The target was a hotdog domain-containing protein from Nocardiaceae: MYRATLPLTHRPARDGSAVEAAHVPAYLALELASQAWADALSHASAGRLTAMDVMIVNVTSNFSRELLVGVADVEVSVTKVGRSSFSVDVAIDQHGERAALASFTLVRVVDGSASALTEDHRRVLDTLR

The starting antibody Fv, with heavy (HC) and light (LC) chains each numbered sequentially: VH: QVQLQESGPGLVKPSETLSLTCTVSGFLDKNSYIHWVRQAPGKGLEWLGVISLIGLTNYNTPFTSRLTISVDTSKNQFSLKLSSVTAADTAVYYCARSRMFPLDHWGQGTLVTVSS VL: EIVLTQSPDFQSVTPKEKVTITCRASQSVSIKLHWYQQKPDQSPKLLIKHAITLESGIPSRFSGSGSGTDFTLTINSLEAEDAATYYCQQYYGYPLTFGQGTKLEIK

Computed backbone of the complex, before any changes:
């Protein structure tokens, strides 16, 4: 599995002013989760399997605690590996407590078509289990 | 605590192969990567490439024809070979570890001079 | 290849002053940028990861900011031991690249 501590911040308001609320909306948490699994794949493969090589075909999520401005601990793990697809879970923790879990199903694509995972891809995904 | 140590000849003749070893003491897990970075005298840092513990590599574009990075996991040793060297390859060569993308542990570096 | 351009190349500064160093990327690198410090005759040392996150053990006078193409390293109340060369490094894409460096000298 892959672990990182990443910043979790607001976008500025439309007038350029800072957002005053301490909590972070769920859509920004999903953006962080997507960044996390993309980083995990790129890191584990030394750039040979990246977000550019896959398409998201399903996302499910559960938000169990309010997310706050600051830092978040993310954990990416591969949960299922199929012929051309695999699933990743992204857990988001703050202050030692689970705040969100997002599950992605990703399909490898080549020239717009689903394509089987290679043996090297399978070895990379195994390092992330 | 992870420690890295570069070793190899300090002098290499032009057209020959530069060969270095990075020996890692301490624990490397499956998410550990070894990078090679060099620094010509008075110049900045240049990333050469990376290797994973399962042997996957990525090399900087100018070096793809001359550079080989390899691993011997039984000895926690990582090798760099750079063929057909010239004076432009004179530099301090570092190995560095990442577990994520940051290079959080660096060796002390070893100077390699390419000269006749 | 993503080119990182630092400014300034060199700066002579007075202790206790605030210092800023910039790094500009040739294309967006999101937050995927690190800062390193290299003191004379030493190996580089990680200061800041992911643009803004201070590495464990680094003094709080160091901070990072920015995203996309423009990044800043700030040293608030400079100390004599901060005399070094500072490098930014992107990990958005391969090959990984460093900025050319910014050398700080302290009067």
């Amino acid at each position: 599995m892959y672990r990182a501590t990443l910043p979790l911040t607001h976008r500025p308001a439309r007038d350029g002013s800072a957002v005053e609320a301490a909590h972070v909306p769920a859509y920004l948490a999903l953006e962080l989760a997507s960044q996390a699994w993309a980083d995990a794949l790129s890191h584990a493969s030394a750039g040979r399997l990246t977000a550019m090589d896959v398409m998201i075909v399903n996302v499910t999520s559960n938000f169990s605690r309010e997310l706050l401005v600051g830092v978040a601990d993310v954990e990416v793990s591969v949960t299922k590996v199929g012929r051309s697809s695999f699933s990743v879970d992204v857990a988001i923790d703050q202050h030692g407590e689970r705040a969100a879990l997002a599950s992605f199903t990703l399909v490898r694509v080549v020239d717009g078509s689903a394509s089987a995972l290679t043996e090297d891809h399978r070895r990379v995904l195994d390092t992330l289990r | 605590q992870v420690q890295l140590q570069e070793s190899g000849p300090g002098l290499v003749k032009p057209s020959e192969t530069l060969s270095l070893t990075c020996t890692v003491s301490g624990f490397l897990d499956k998410n550990s990567y070894i990078h090679w970075v060099r620094q010509a005298p008075g110049k900045g840092l240049e990333w050469l490439g990376v290797i994973s513990l399962i042997g996957l590599t990525n090399y900087n574009t100018p070096f793809t024809s001359r550079l080989t990075i390899s691993v011997d996991t039984s000895k926690n040793q990582f090798s760099l070979k750079l063929s057909s060297v010239t004076a432009a390859d004179t530099a301090v060569y570092y190995c560095a570890r990442s577990r994520m993308f940051p290079l959080d542990h660096w060796g002390q570096g070893t100077l390699v001079t390419v000269s006749s | 290849e993503i080119v990182l351009t630092q400014s300034p190349d060199f700066q002579s500064v007075t202790p206790k002053e605030k210092v800023t160093i910039t790094c500009r990327a040739s294309q967006s690198v999101s937050i995927k940028l690190h800062w390193y410090q290299q003191k004379p005759d030493q190996s580089p040392k990680l200061l800041i990861k992911h643009a803004i996150t201070l590495e464990s053990g680094i003094p709080s006078r160091f901070s990072g900011s920015g995203s996309g193409t423009d990044f800043t390293l700030t040293i608030n109340s400079l100390e004599a031991e901060d005399a070094a060369t500072y490098y930014c490094q992107q990990y958005y894409g391969y090959p990984l690249t460093f900025g050319q460096g910014t050398k700080l000298e302290i009067k």

All structures and effects on binding were computational predictions, not measurements.

The first variant, HC T57R + LC T53H, replaced two threonines that had no assignable contacts, since the starting design could not be placed reliably on the target. With these mutations, engagement was predicted to be impaired. The larger side chains left the placement unresolved, so no contacts explained the decline. The starting design remained the parent.

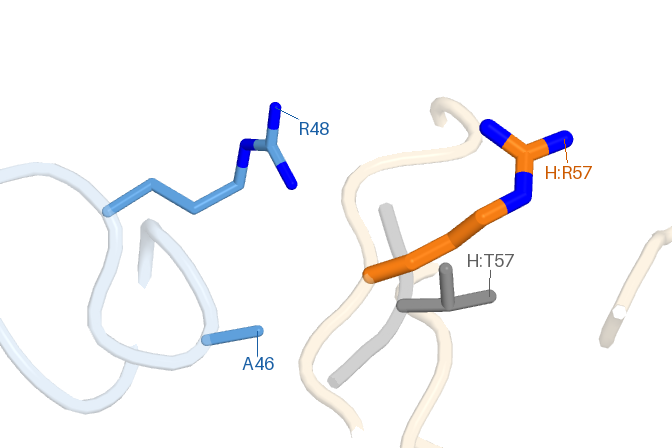
HC T57R is shown with the old side chain in gray, the new one in orange, and target A46 and R48 in blue. Here and below, any dashes link polar atoms that lie close in one sampled model; the discussion ignores those that don't recur across predictions.

HC S52T added a methyl group to a CDR-H2 serine whose contacts were likewise unknown. The mutation was expected to raise affinity greatly, and the variant became the parent. The binder now had a defined position, with HC T52 grazing target H43, A44 and A46. Such light contact hardly explained so large a gain, though the branched threonine may have steadied the loop.

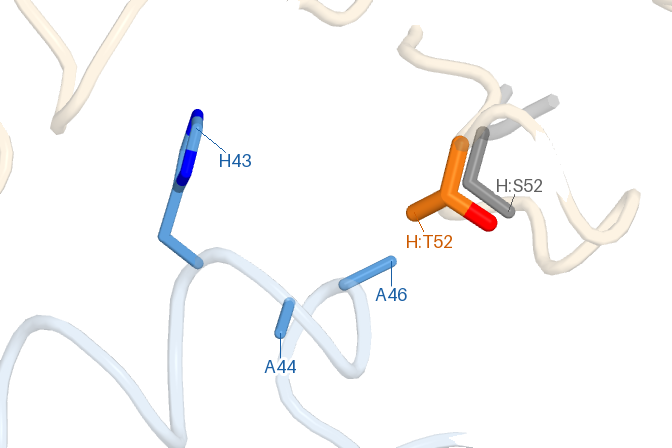
HC S52T is shown with target H43, A44 and A46.

LC Y91D + Y94A removed two CDR-L3 rings: Y91 had brushed target D39, and Y94 had rested against target A46 and G47. In this variant, predicted binding was far weaker than in the parent. The binder no longer settled into a reliable position. Aspartate may have repelled target D39, and alanine could have left the small loop residues uncovered, but the two effects were not separated.

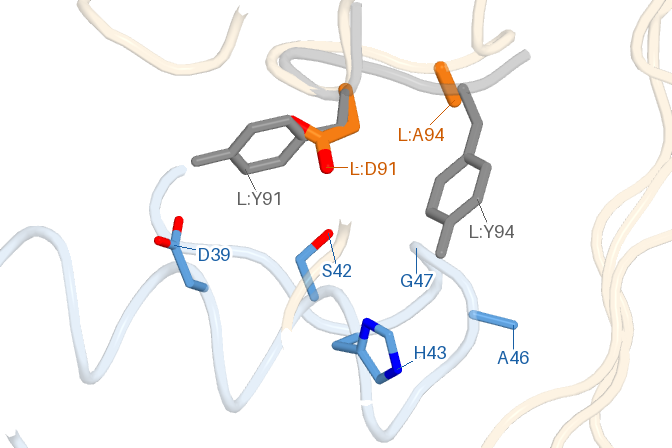
LC Y91D + Y94A is shown with target D39, S42, H43, A46 and G47.

HC T52M + LC I31F enlarged both the threonine beside target H43, A44 and A46 and a CDR-L1 isoleucine that lay against target P7 and Q35. With both in place, the binder was predicted to underperform the parent by a wide margin. No dependable contacts remained. Either side chain might have been too bulky for its site, and neither was kept.

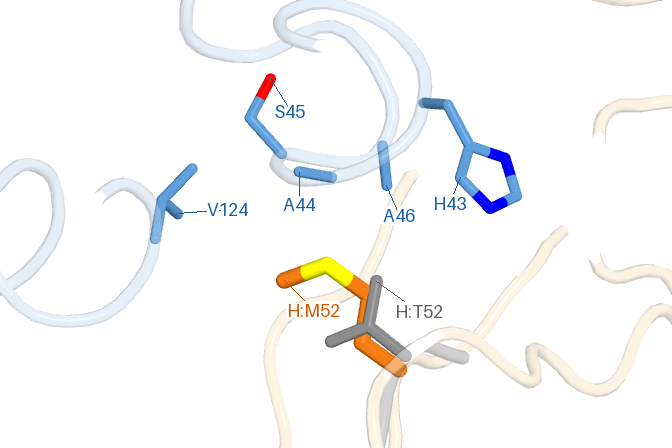
HC T52M is shown with target H43 through A46 and V124.

HC Y33V + T57Q changed a CDR-H1 tyrosine packed against target H43 and A44, and a CDR-H2 threonine whose backbone hydrogen-bonded to target R48. For this pair, computed binding was higher, and it became the parent. HC V33 still met target H43, and HC Q57 kept the backbone bond. The HC N31 backbone gained a hydrogen bond to target H43 as HC S98 lost one, and HC T52 settled onto target A46. Removing the ring may have let the loops sit closer, although this comparison alone could not credit either mutation.

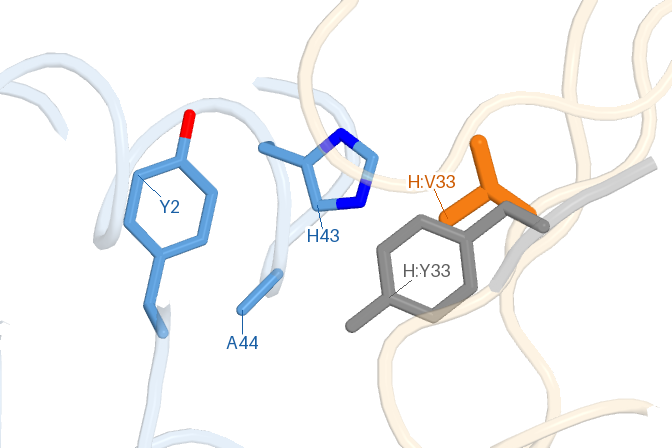
HC Y33V is shown with target Y2, H43 and A44.

HC Q57T + LC K32N reverted the glutamine bonded through its backbone to target R48 and replaced a lysine salt-bridged to target D39. Looking at this pair, the predicted verdict was neutral, so the parent stood. The backbone bond survived, and LC N32 hydrogen-bonded to target D39, suggesting that an uncharged donor could serve this carboxylate. Elsewhere, HC M100 reached target R3 and LC H50 bonded to the target T5 backbone, while HC F101 lost its packing against target S42.

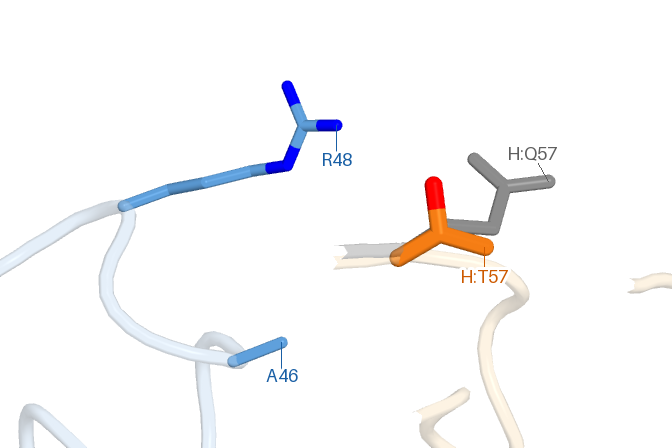
HC Q57T is shown with target A46 and R48.

HC F101Y added a hydroxyl to a CDR-H3 ring that lay across target D39, S42 and H43. With this mutation, engagement was predicted to be preserved, and the parent was retained. The tyrosine kept the packing against target D39 and H43, lost S42 and hydrogen-bonded to the H43 backbone, while HC M100 again reached target R3. The new bond may only have repaid the cost of taking the hydroxyl out of water.

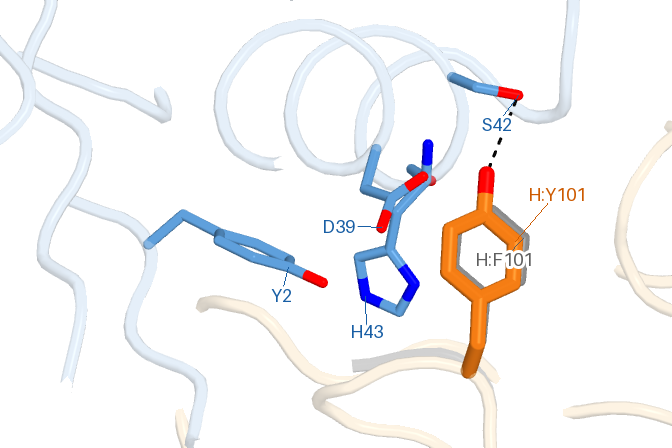
HC F101Y is shown with target Y2, D39, S42 and H43.

HC Q57T, this time alone, revisited the residue whose backbone bonded to target R48. It was expected to leave affinity intact, and the parent stayed. The bond persisted, as suited a main-chain interaction, and HC M100 picked up target R3. Since threonine and glutamine appeared interchangeable here, the earlier gain from HC Y33V + T57Q most likely came from the valine.

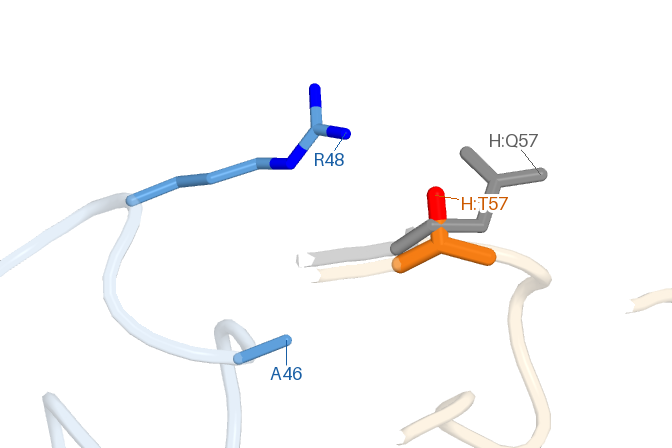
The single mutation HC Q57T is shown with target A46 and R48.

HC K30L + R99Y removed two positive charges. The lysine had skimmed target M1, T127 and R129, and the arginine's backbone had bonded to target H43. In this variant, modelled binding was about as strong as in the parent, which was kept. HC L30 packed against target T127, while HC Y99 only brushed target M1 and H43. HC M100 gained packing against target R3, and LC H50 lost its own against target P7. Neither charge seemed essential, though gains and losses may have cancelled.

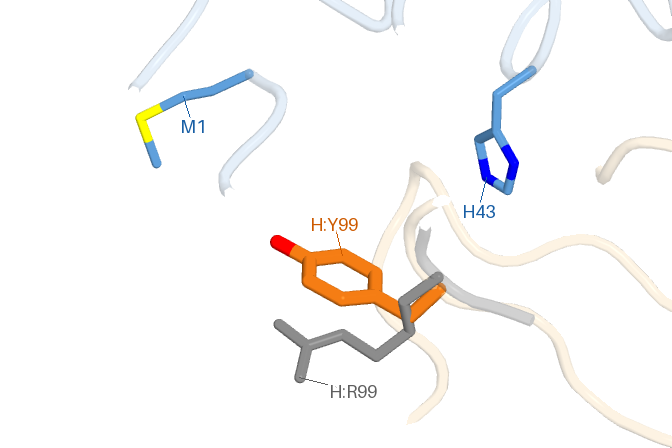
HC R99Y is shown with target M1 and H43.

HC F101G + LC I52L deleted the ring covering target D39, S42 and H43 and reshaped a side chain resting on target P7. With both in place, the binder was predicted to roughly match the parent, and did not replace it. LC L52 still met the proline, as expected of a similar hydrophobe, while HC G101 kept only a faint contact with target H43. The contacts did not explain why losing the ring cost so little.

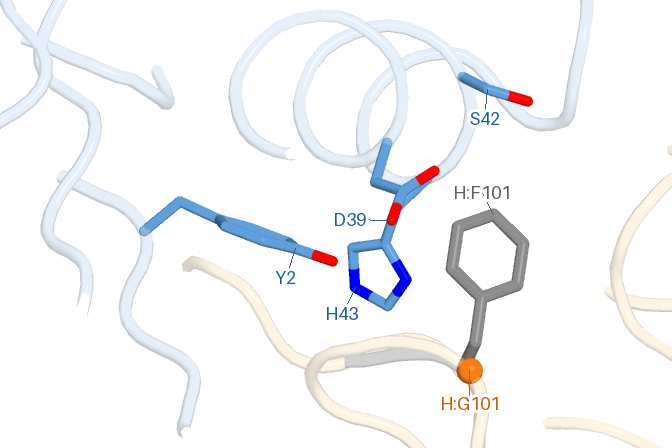
HC F101G is shown with target Y2, D39, S42 and H43.

HC N31D + LC S30I altered an asparagine that bonded to the target M1 backbone and, through its own backbone, to target H43, along with a serine grazing target Q35. For this pair, predicted binding was steady, leaving the parent unchanged. HC D31 kept only the bond to target H43, and LC I30 remained at the fringe of target Q35. The bond to target M1 probably contributed little.

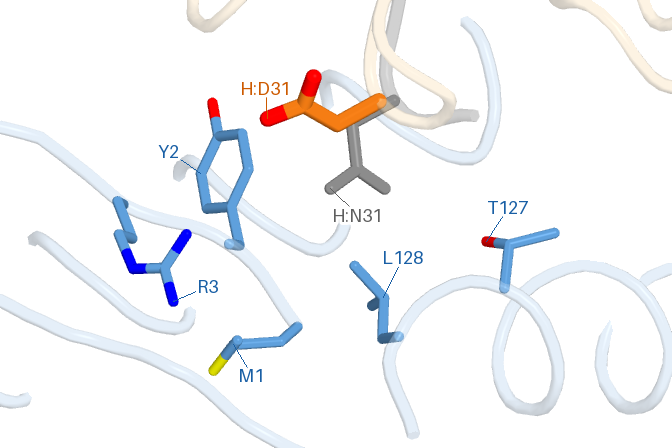
HC N31D is shown with target M1, Y2, R3, T127 and L128.

HC Q57T + M100S combined the reversion beside target R48 with the shortening of a CDR-H3 methionine packed against target Y2 and A4. Here the predicted verdict was favorable, and the variant became the parent. HC T57 kept its backbone bond, while HC S100 retained both packing partners and added backbone hydrogen bonds to target Y2 and H43. HC S98 regained its bond to target H43, and LC H50 bonded to the target T5 backbone. Because the reversion alone had been neutral, serine was the likely cause, perhaps by letting the loop's main chain approach the target.

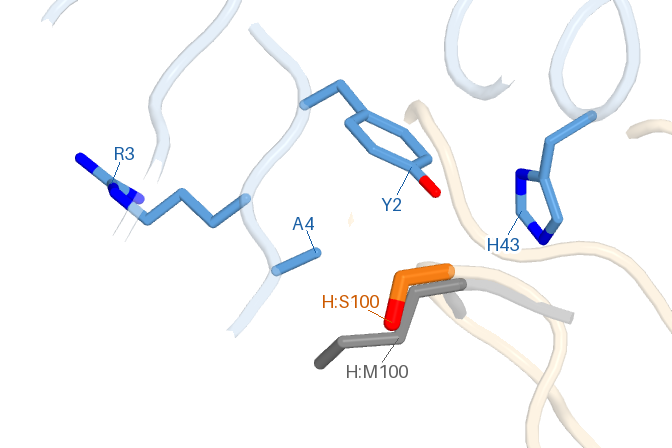
HC M100S is shown with target Y2, R3, A4 and H43.

HC I54A + S100L trimmed an isoleucine that packed against target R123 and V124, with a backbone bond to R123, and enlarged the serine contacting target Y2, A4 and H43. With these mutations, engagement was predicted to be severely impaired, and both were dropped. HC A54 scarcely reached target R123, and HC L100 kept only its packing against target Y2. The hydrogen bonds from HC S98 and LC H50 vanished, as did the latter's packing against target P7. Lost hydrophobic contact and a crowded CDR-H3 were both plausible causes, but neither was isolated.

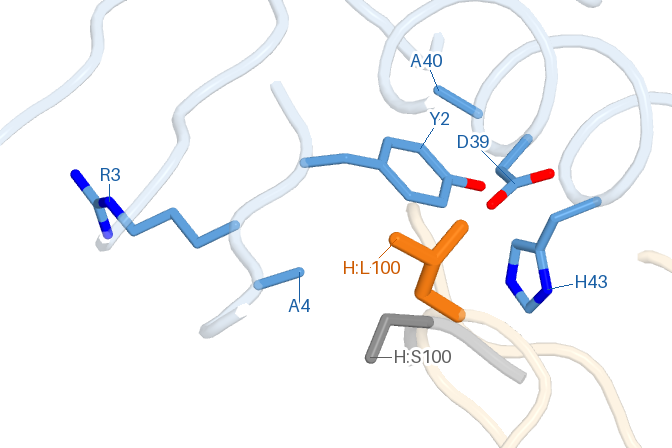
HC S100L is shown with target Y2, R3, A4, D39, A40 and H43.

LC T53I replaced a CDR-L2 threonine that lightly touched target P7 and V71. The mutation was expected to leave affinity about the same, and was not carried forward. Isoleucine packed against target T5, L6, P7 and V71, but LC I31 lost its hold on target P7, so packing may have been redistributed with little net benefit.

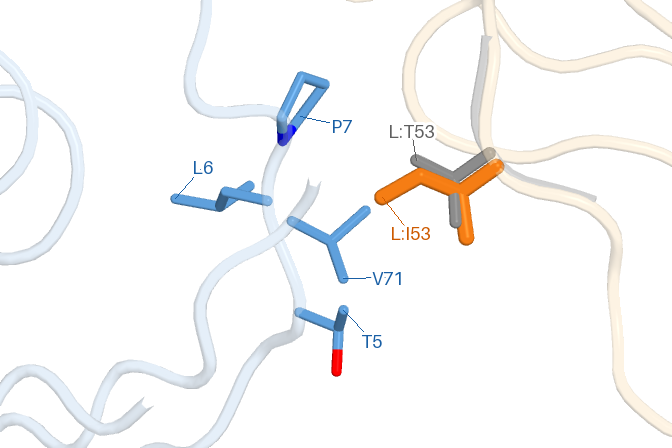
LC T53I is shown with target T5, L6, P7 and V71.

The best design overall carried HC Y33V + S52T + M100S and was predicted to bind far better than the start: VH: QVQLQESGPGLVKPSETLSLTCTVSGFLDKNSVIHWVRQAPGKGLEWLGVITLIGLTNYNTPFTSRLTISVDTSKNQFSLKLSSVTAADTAVYYCARSRSFPLDHWGQGTLVTVSS VL: EIVLTQSPDFQSVTPKEKVTITCRASQSVSIKLHWYQQKPDQSPKLLIKHAITLESGIPSRFSGSGSGTDFTLTINSLEAEDAATYYCQQYYGYPLTFGQGTKLEIK

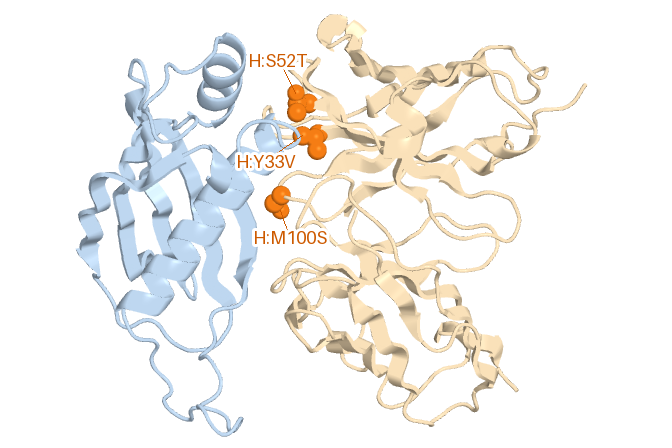
The final complex is shown with the target in pale blue, the binder in pale orange, and side chains that differ from the start as orange spheres.

The predictions favored compact side chains around target H43: threonine at HC 52 against target A46, valine at HC 33, and serine at HC 100, whose backbone bonded to target Y2 and H43. Around these, the best design set hydrophobic HC I54 against target R123 and V124, aromatic LC Y94 over target A46 and G47, and LC I31, H50 and I52 around target P7. Target D39 was served by hydrogen-bond donors, LC Y91 and either lysine or asparagine at LC 32. The substitutions at HC 30, 31, 99 and 101 and at LC 30, 52 and 53 were tolerated without benefit, and HC 57 accepted threonine or glutamine.

The changes to avoid were all assessed in pairs: added bulk at HC 52 and LC 31, an acid at LC 91 with loss of the LC 94 ring, truncation of HC 54 with leucine at HC 100 and, less severely, HC T57R + LC T53H. On the whole, the predictions favored a close fit with backbone hydrogen bonds near target H43 over larger side chains.